# A nanobody against a DUF2690 domain-containing protein from Micromonospora

The surface this nanobody covers is built from strands and neighboring loops, and it mixes exposed tyrosines and tryptophans with aliphatic side chains, glutamines and arginines. All structures and binding changes described here come from a prediction model, and none is measured.

Target sequence, possibly one domain of the protein: MAAQQGCQTGAYVVVGFTLKDQNVTKQTHGDLWYSPACRAMWGDFNVPELMYPITGQLWTQPEYGGVNRLAASTTLVDTGNWTTPMVDWQQSVKFCGSHKGGIDPDMDLPSQGYNACTAWR

Starting nanobody: QVQLQESGGGLVQAGGSLRLSCAASERLSDDYAMGWFRQAPGREREFLAQIRLRRGSTYYAESVKDRTTISRDNAKNTVYLEMNNLNADDTGIYFCAAGRGPQVLEEGTVDYWGQGTQVTVSS

Here is the predicted structure of the unmutated complex.
């Protein structure tokens, strides 16, 4: 997440999750970030060890009904960090990690597991 | 400045129910959550419940979630706390709070506090 000009100021982690993989000793962690300056959210993965690809997804949910929207998705094939694009916090936001190529954002997935999500924020 | 006014405190019997109101002096933006904390004598102030003004989604402290309900009336800029099956440990000062941002309310991130209302649970 390079030059998000001004958006890094005062930004903080709202909530995170742990993506479990029995084939590694260091687990992937995802964090949902918020910028008060930009009124925006994004997801950040830290992948210290990876045996098989995983998928990161950022979902948005309209305030008063409507269809959940997949705002960002990527397949991670190597170690390192991945940061989603920002989305406006005008709508609820959920960040997920998956070994199955994606998840149903309406599922109540735990904050740690083989597939994991934050709660809607 | 936004002012939060609690009402509904007082003396209640053990096993009874608590019903508090908190009115905001003006409408808060949808970026806020409103909620409740309490402070028992000699203890630190603890979070009880919140409601997000955008969608009305609720979050409860684990210790009280089974007997607590937070709700709101948008037309009156008011949130309500109902807690059932009270016991002596529920005695304390109950504070309304409002804070901006997606996090669950924490003492350090609350923007507005009410003055508090005393609730005393008799044996």
């Amino acid at each position: 997440m390079a030059a998000q000009q001004g958006c890094q100021t005062g930004a903080y982690v709202v909530v995170g999750f742990t993506l479990k993989d029995q084939n590694v000793t260091k687990q992937t962690h995802g964090d949902l970030w918020y910028s008060p300056a930009c009124r925006a959210m994004w997801g950040d993965f830290n992948v210290p060890e990876l045996m098989y690809p995983i998928t990161g997804q950022l979902w948005t949910q309209p305030e008063y009904g409507g269809v959940n929207r997949l705002a960002a998705s990527t397949t991670l094939v190597d170690t390192g960090n991945w940061t989603t694009p920002m989305v406006d916090w005008q709508q609820s936001v959920k960040f997920c990690g998956s070994h199955k190529g994606g998840i149903d954002p309406d599922m109540d997935l735990p904050s740690q597991g083989y597939n994991a999500c934050t709660a809607w924020r | 400045q936004v002012q939060l006014q609690e009402s509904g405190g007082g003396l209640v019997q053990a096993g009874g129910s608590l019903r508090l109101s908190c009115a905001a002096s003006e409408r808060l933006s949808d970026d806020y959550a409103m909620g409740w904390f309490r402070q028992a004598p000699g203890r630190e102030r603890e979070f009880l419940a919140q409601i997000r003004l955008r969608r009305g989604s609720t979050y409860y402290a684990e210790s009280v979630k089974d007997r607590t309900t937070i709700s709101r009336d948008n037309a009156k800029n008011t949130v309500y706390l109902e807690m059932n099956n009270l016991n002596a440990d529920d005695t304390g000062i109950y504070f309304c709070a409002a804070g901006r941002g997606p996090q669950v309310l924490e003492e350090g991130t609350v923007d507005y506090w009410g003055q508090g209302t005393q609730v005393t649970v008799s044996s």

Numbering is sequential along each chain and follows no antibody scheme. The target's strands contribute Y12, V14, Y34, R39, M41 and S92, and its loops contribute Y64, W89, Q90, Q91, W120 and R121. Each variant is built on, and compared with, the working design, meaning the best one so far. Changes always refer to the binder.

## The CDR2 and CDR3 loops

R54E reverses a charge in CDR2. The starting design has no reliable pose, so the arginine has no known partners. The change is disfavored by the calculation, and the variant is also poorly placed, leaving no contacts to explain why.

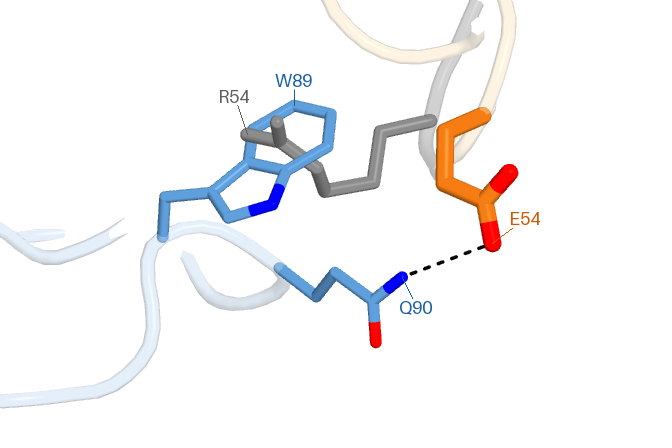
R54E near target W89 and Q90, with the old binder laid onto the new pose (old side chain gray, new one orange, target residues blue). Throughout, dashed lines are the polar contacts of just the one model drawn; the text follows the consensus of the predictions, so the two can differ.

P102R replaces a CDR3 proline whose contacts are likewise unknown. It is expected to hurt. The pose remains uncertain, and the starting design stays.

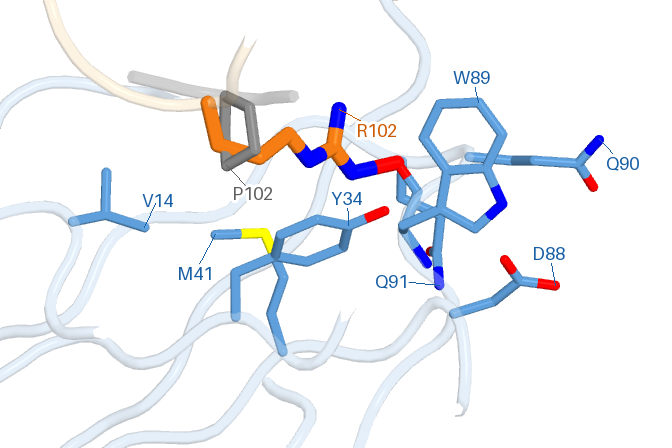
P102R with target V14, Y34, M41, W89 and nearby residues.

R55I+S57K removes one positive charge from CDR2 and adds another, at positions with no established contacts. The pair is predicted to improve binding and becomes the working design. A credible pose now appears, with I55 against target Q90 and Q91, and K57 against target Y64 and W120. Isoleucine may suit the glutamines' methylene groups, and lysine's long stem can lie along aromatic rings, but this variant cannot divide the credit.

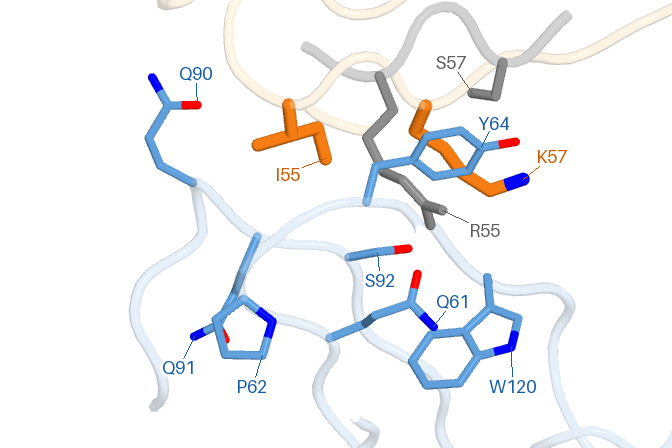
R55I+S57K with target Y64, Q90, Q91, W120 and their neighbors.

## The aromatic residues and the W89 loop

Q103W alters a CDR3 glutamine that both rests on target Y12 and hydrogen-bonds to it. The variant is predicted to bind far more weakly, and its placement becomes unreliable. The rigid indole probably cannot reproduce the amide's bond and may be too bulky.

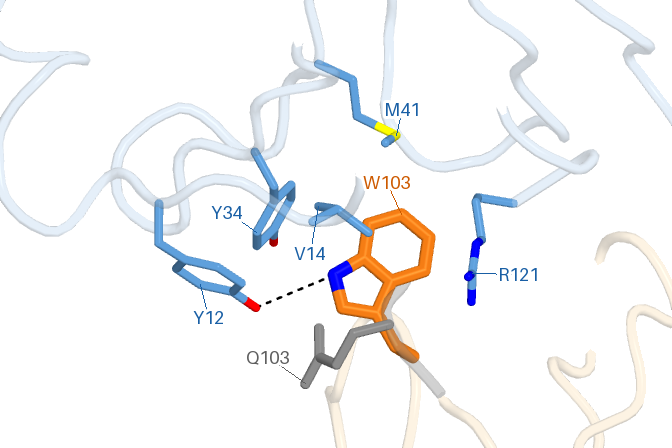
Q103W with target Y12, V14, Y34, M41 and R121.

K57G removes the CDR2 side chain lying against target Y64 and W120. The calculation is essentially indifferent, and K57 stays. Glycine only grazes Y64, while binder D31 loses its salt bridge to target R39 and its contact with W89. The lysine's packing seems dispensable, which hints that I55 matters more in the earlier pair.

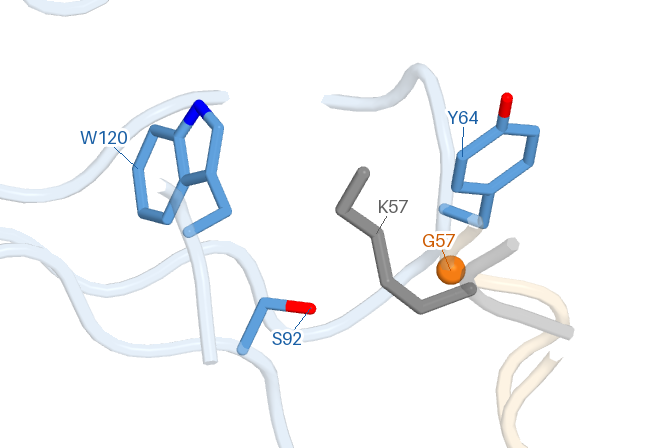
K57G with target Y64, S92 and W120.

R52H shortens a CDR2 arginine that leans on target W89 and hydrogen-bonds to the backbone of W89 and Q91. It is computed to be unfavorable, and no dependable pose remains. Histidine likely lacks the reach to meet the backbone carbonyls while also covering the tryptophan.

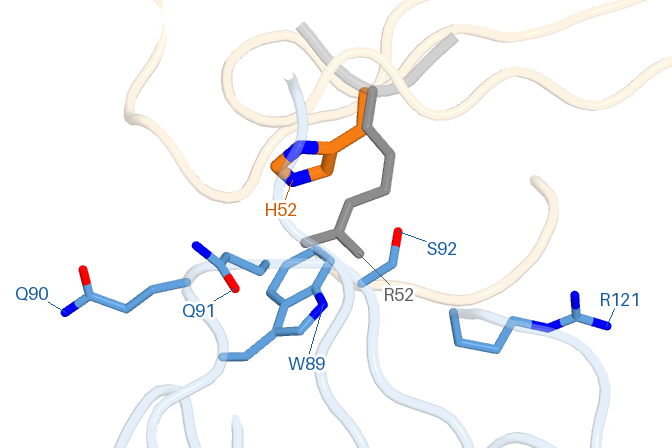
R52H with target W89, Q90, Q91, S92 and R121.

G101S adds a small side chain in CDR3, where the glycine just brushes target Y12, Y34 and W89. This is expected to hurt badly, and the model can no longer place the binder with confidence. There may be no room among the rings, or the loop may need a backbone shape that only glycine adopts easily.

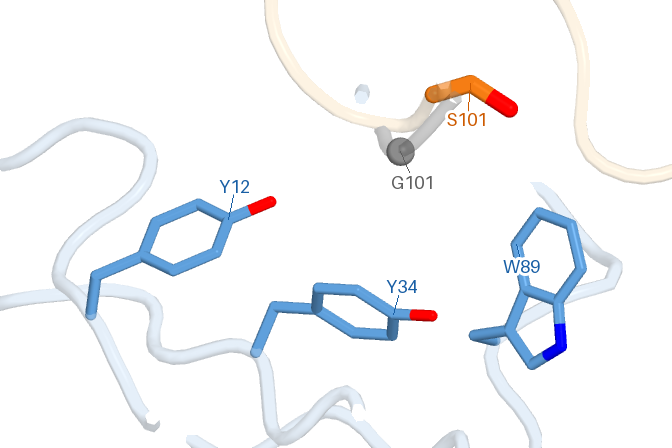
G101S with target Y12, Y34 and W89.

P102R returns in the current working design, where the proline nestles against target V14, Y34, M41 and W89. It is strongly disfavored by the calculation and leaves the pose uncertain. A compact, nonpolar ring plausibly suits this hydrophobic patch much better than a long, charged chain.

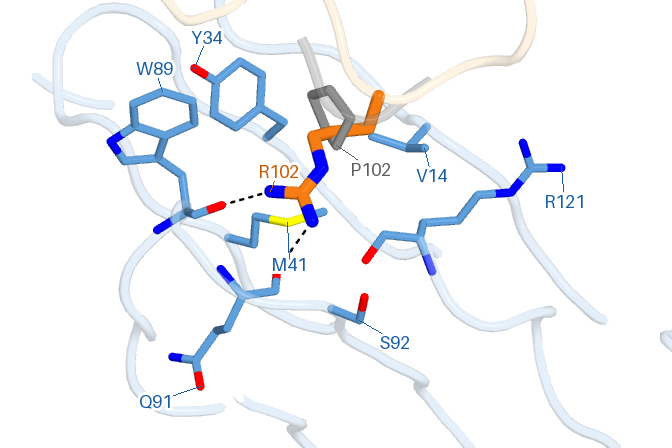
P102R with target V14, Y34, M41, W89 and surrounding residues.

R52H+V104F combines the histidine, replacing the arginine that grips the target's W89 loop, with a larger residue where CDR3's valine skims target R121. The pair is predicted to impair binding severely, and it yields no trustworthy pose. The loss exceeds that of R52H alone, suggesting that phenylalanine adds a cost, at least in this combination.

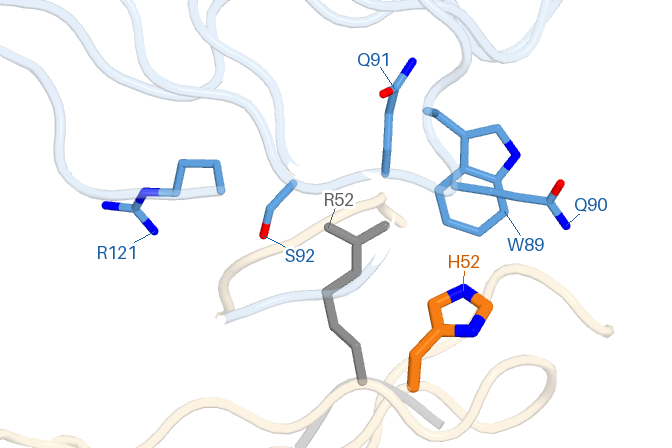
R52H, from the R52H+V104F variant, with target W89, Q90, Q91, S92 and R121.

## The sites around Y64 and R39

G56W+K57T changes a CDR2 glycine that lightly touches target Y64 and the lysine that lies on Y64 and W120. Predicted binding is about the same, so neither change is kept. W56 still only grazes Y64, while T57 packs against it and hydrogen-bonds to target S92. Binder D30 takes over the R39 salt bridge from D31, which also leaves W89. The gains and losses may simply cancel.

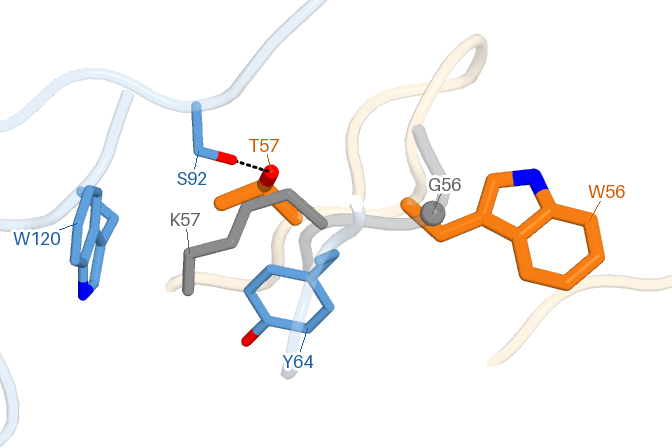
G56W+K57T with target Y64, S92 and W120.

D31E lengthens a CDR1 aspartate that forms a salt bridge with target R39, rests on W89 and hydrogen-bonds to Q90. The variant is predicted to bind more tightly and becomes the working design. E31 keeps the salt bridge and the W89 contact but gives up the Q90 bond. Its extra methylene may allow a more relaxed geometry, though the contacts alone do not explain the gain.

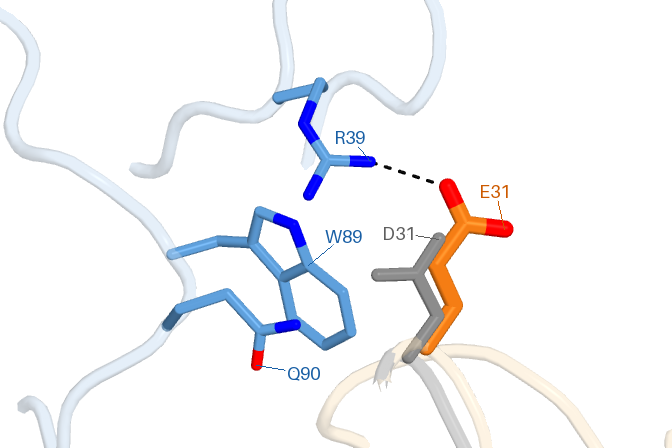
D31E with target R39, W89 and Q90.

## CDR3 and CDR2 along the target's rings

G101L puts a large hydrophobic side chain on the glycine beside target Y12, Y34 and W89. It is computed to be highly unfavorable, with no reliable pose. Since polar serine and nonpolar leucine fare similarly, space or backbone shape is a likelier constraint than polarity.

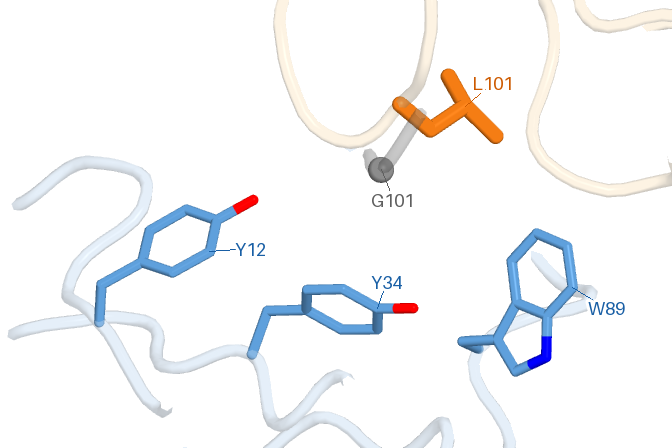
G101L with target Y12, Y34 and W89.

K57A+P102A trims both the lysine on target Y64 and W120 and the proline on V14, Y34, M41 and W89. The calculation disfavors the pair heavily, and the binder's position becomes uncertain. Because position 57 tolerates glycine in an earlier variant, losing the proline's packing and rigidity is the likelier cause, although P102A is not tested alone.

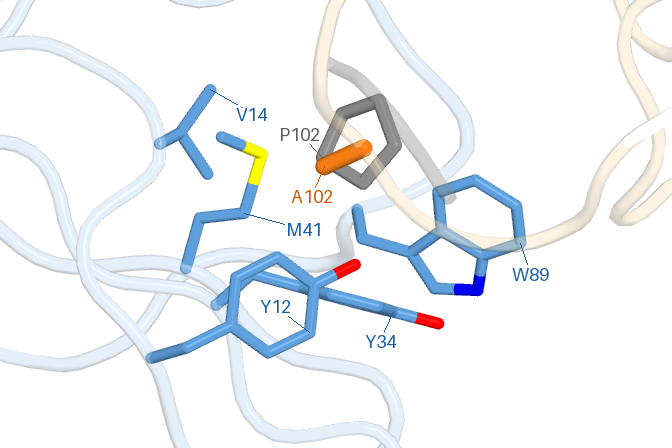
P102A, from the K57A+P102A variant laid onto the earlier design's pose, with target Y12, V14, Y34, M41 and W89.

## CDR2 beside Q90 and R121

R54H replaces an arginine resting against target Q90. It is expected to make little difference, and R54 stays. Histidine keeps that contact, so arginine itself seems unnecessary here. Binder E31 loses its salt bridge to R39, while D30 gains one and hydrogen-bonds to Q90.

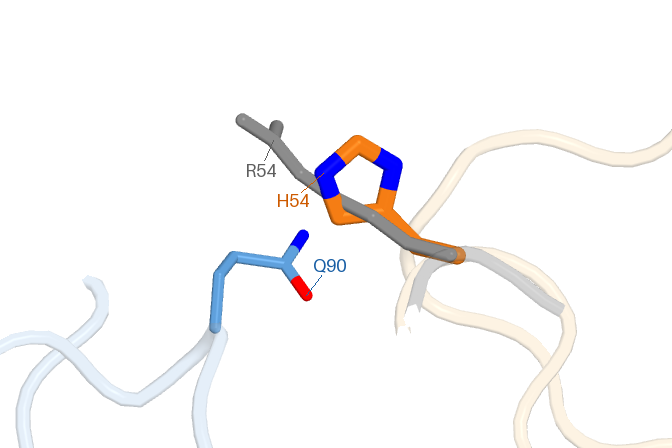
R54H with target Q90.

Y59D places an acid where a CDR2 tyrosine makes only glancing contact with target R121. It is predicted to improve binding greatly and is carried forward. D59 forms a salt bridge with R121, which now also hydrogen-bonds to the backbone of binder P102 and packs against K57 despite their like charges. Binder R52 loses its bond to the Q91 backbone. The aspartate probably holds R121 between CDR2 and CDR3 while offsetting repulsion from the lysine.

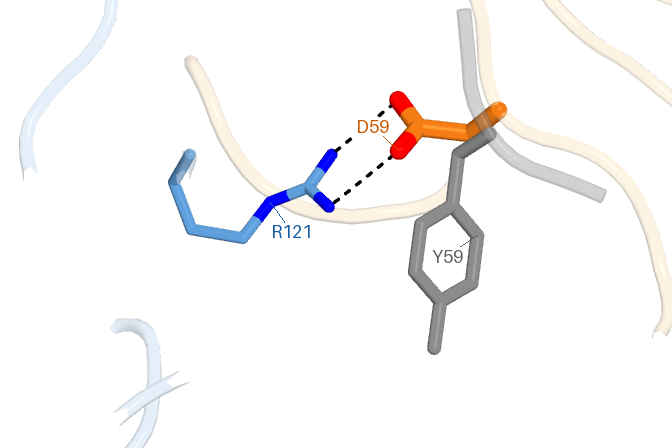
Y59D with target R121.

## The resulting interface

The best design overall carries D31E+R55I+S57K+Y59D. It has a confidently modelled interface and is predicted to bind far more tightly than the starting nanobody.

Final nanobody: QVQLQESGGGLVQAGGSLRLSCAASERLSDEYAMGWFRQAPGREREFLAQIRLRIGKTDYAESVKDRTTISRDNAKNTVYLEMNNLNADDTGIYFCAAGRGPQVLEEGTVDYWGQGTQVTVSS

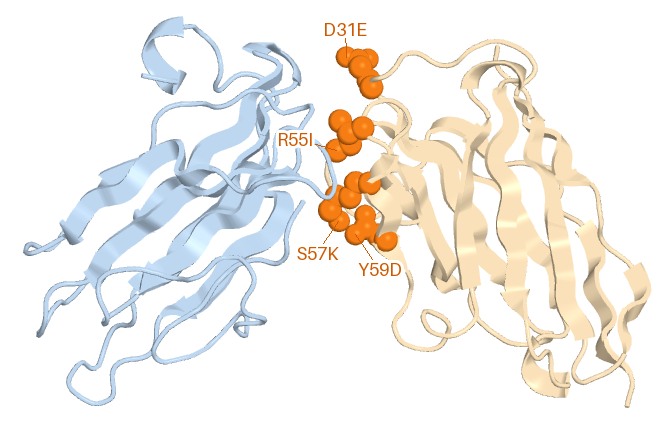
The final complex, with the target pale blue, the binder pale orange and side chains that differ from the start shown as orange spheres.

## What this target wants

The predictions favor acids facing the target's arginines: aspartate at binder position 59 for R121, and glutamate at 31 for R39. In CDR3 they favor glycine at 101, proline at 102 on the V14, Y34, M41 and W89 patch, and glutamine at 103 against Y12. In CDR2 they favor the long reach of R52 to W89 and its backbone, along with I55 on Q90 and Q91, whose benefit is seen only together with a change at 57.

Positions 56 and 57 appear more permissive, and 54 accepts histidine, though glutamate there is disfavored in the starting design. The calculations argue against adding a side chain at 101, replacing the proline at 102, shortening R52, or placing a bulky aromatic at 103 and possibly 104.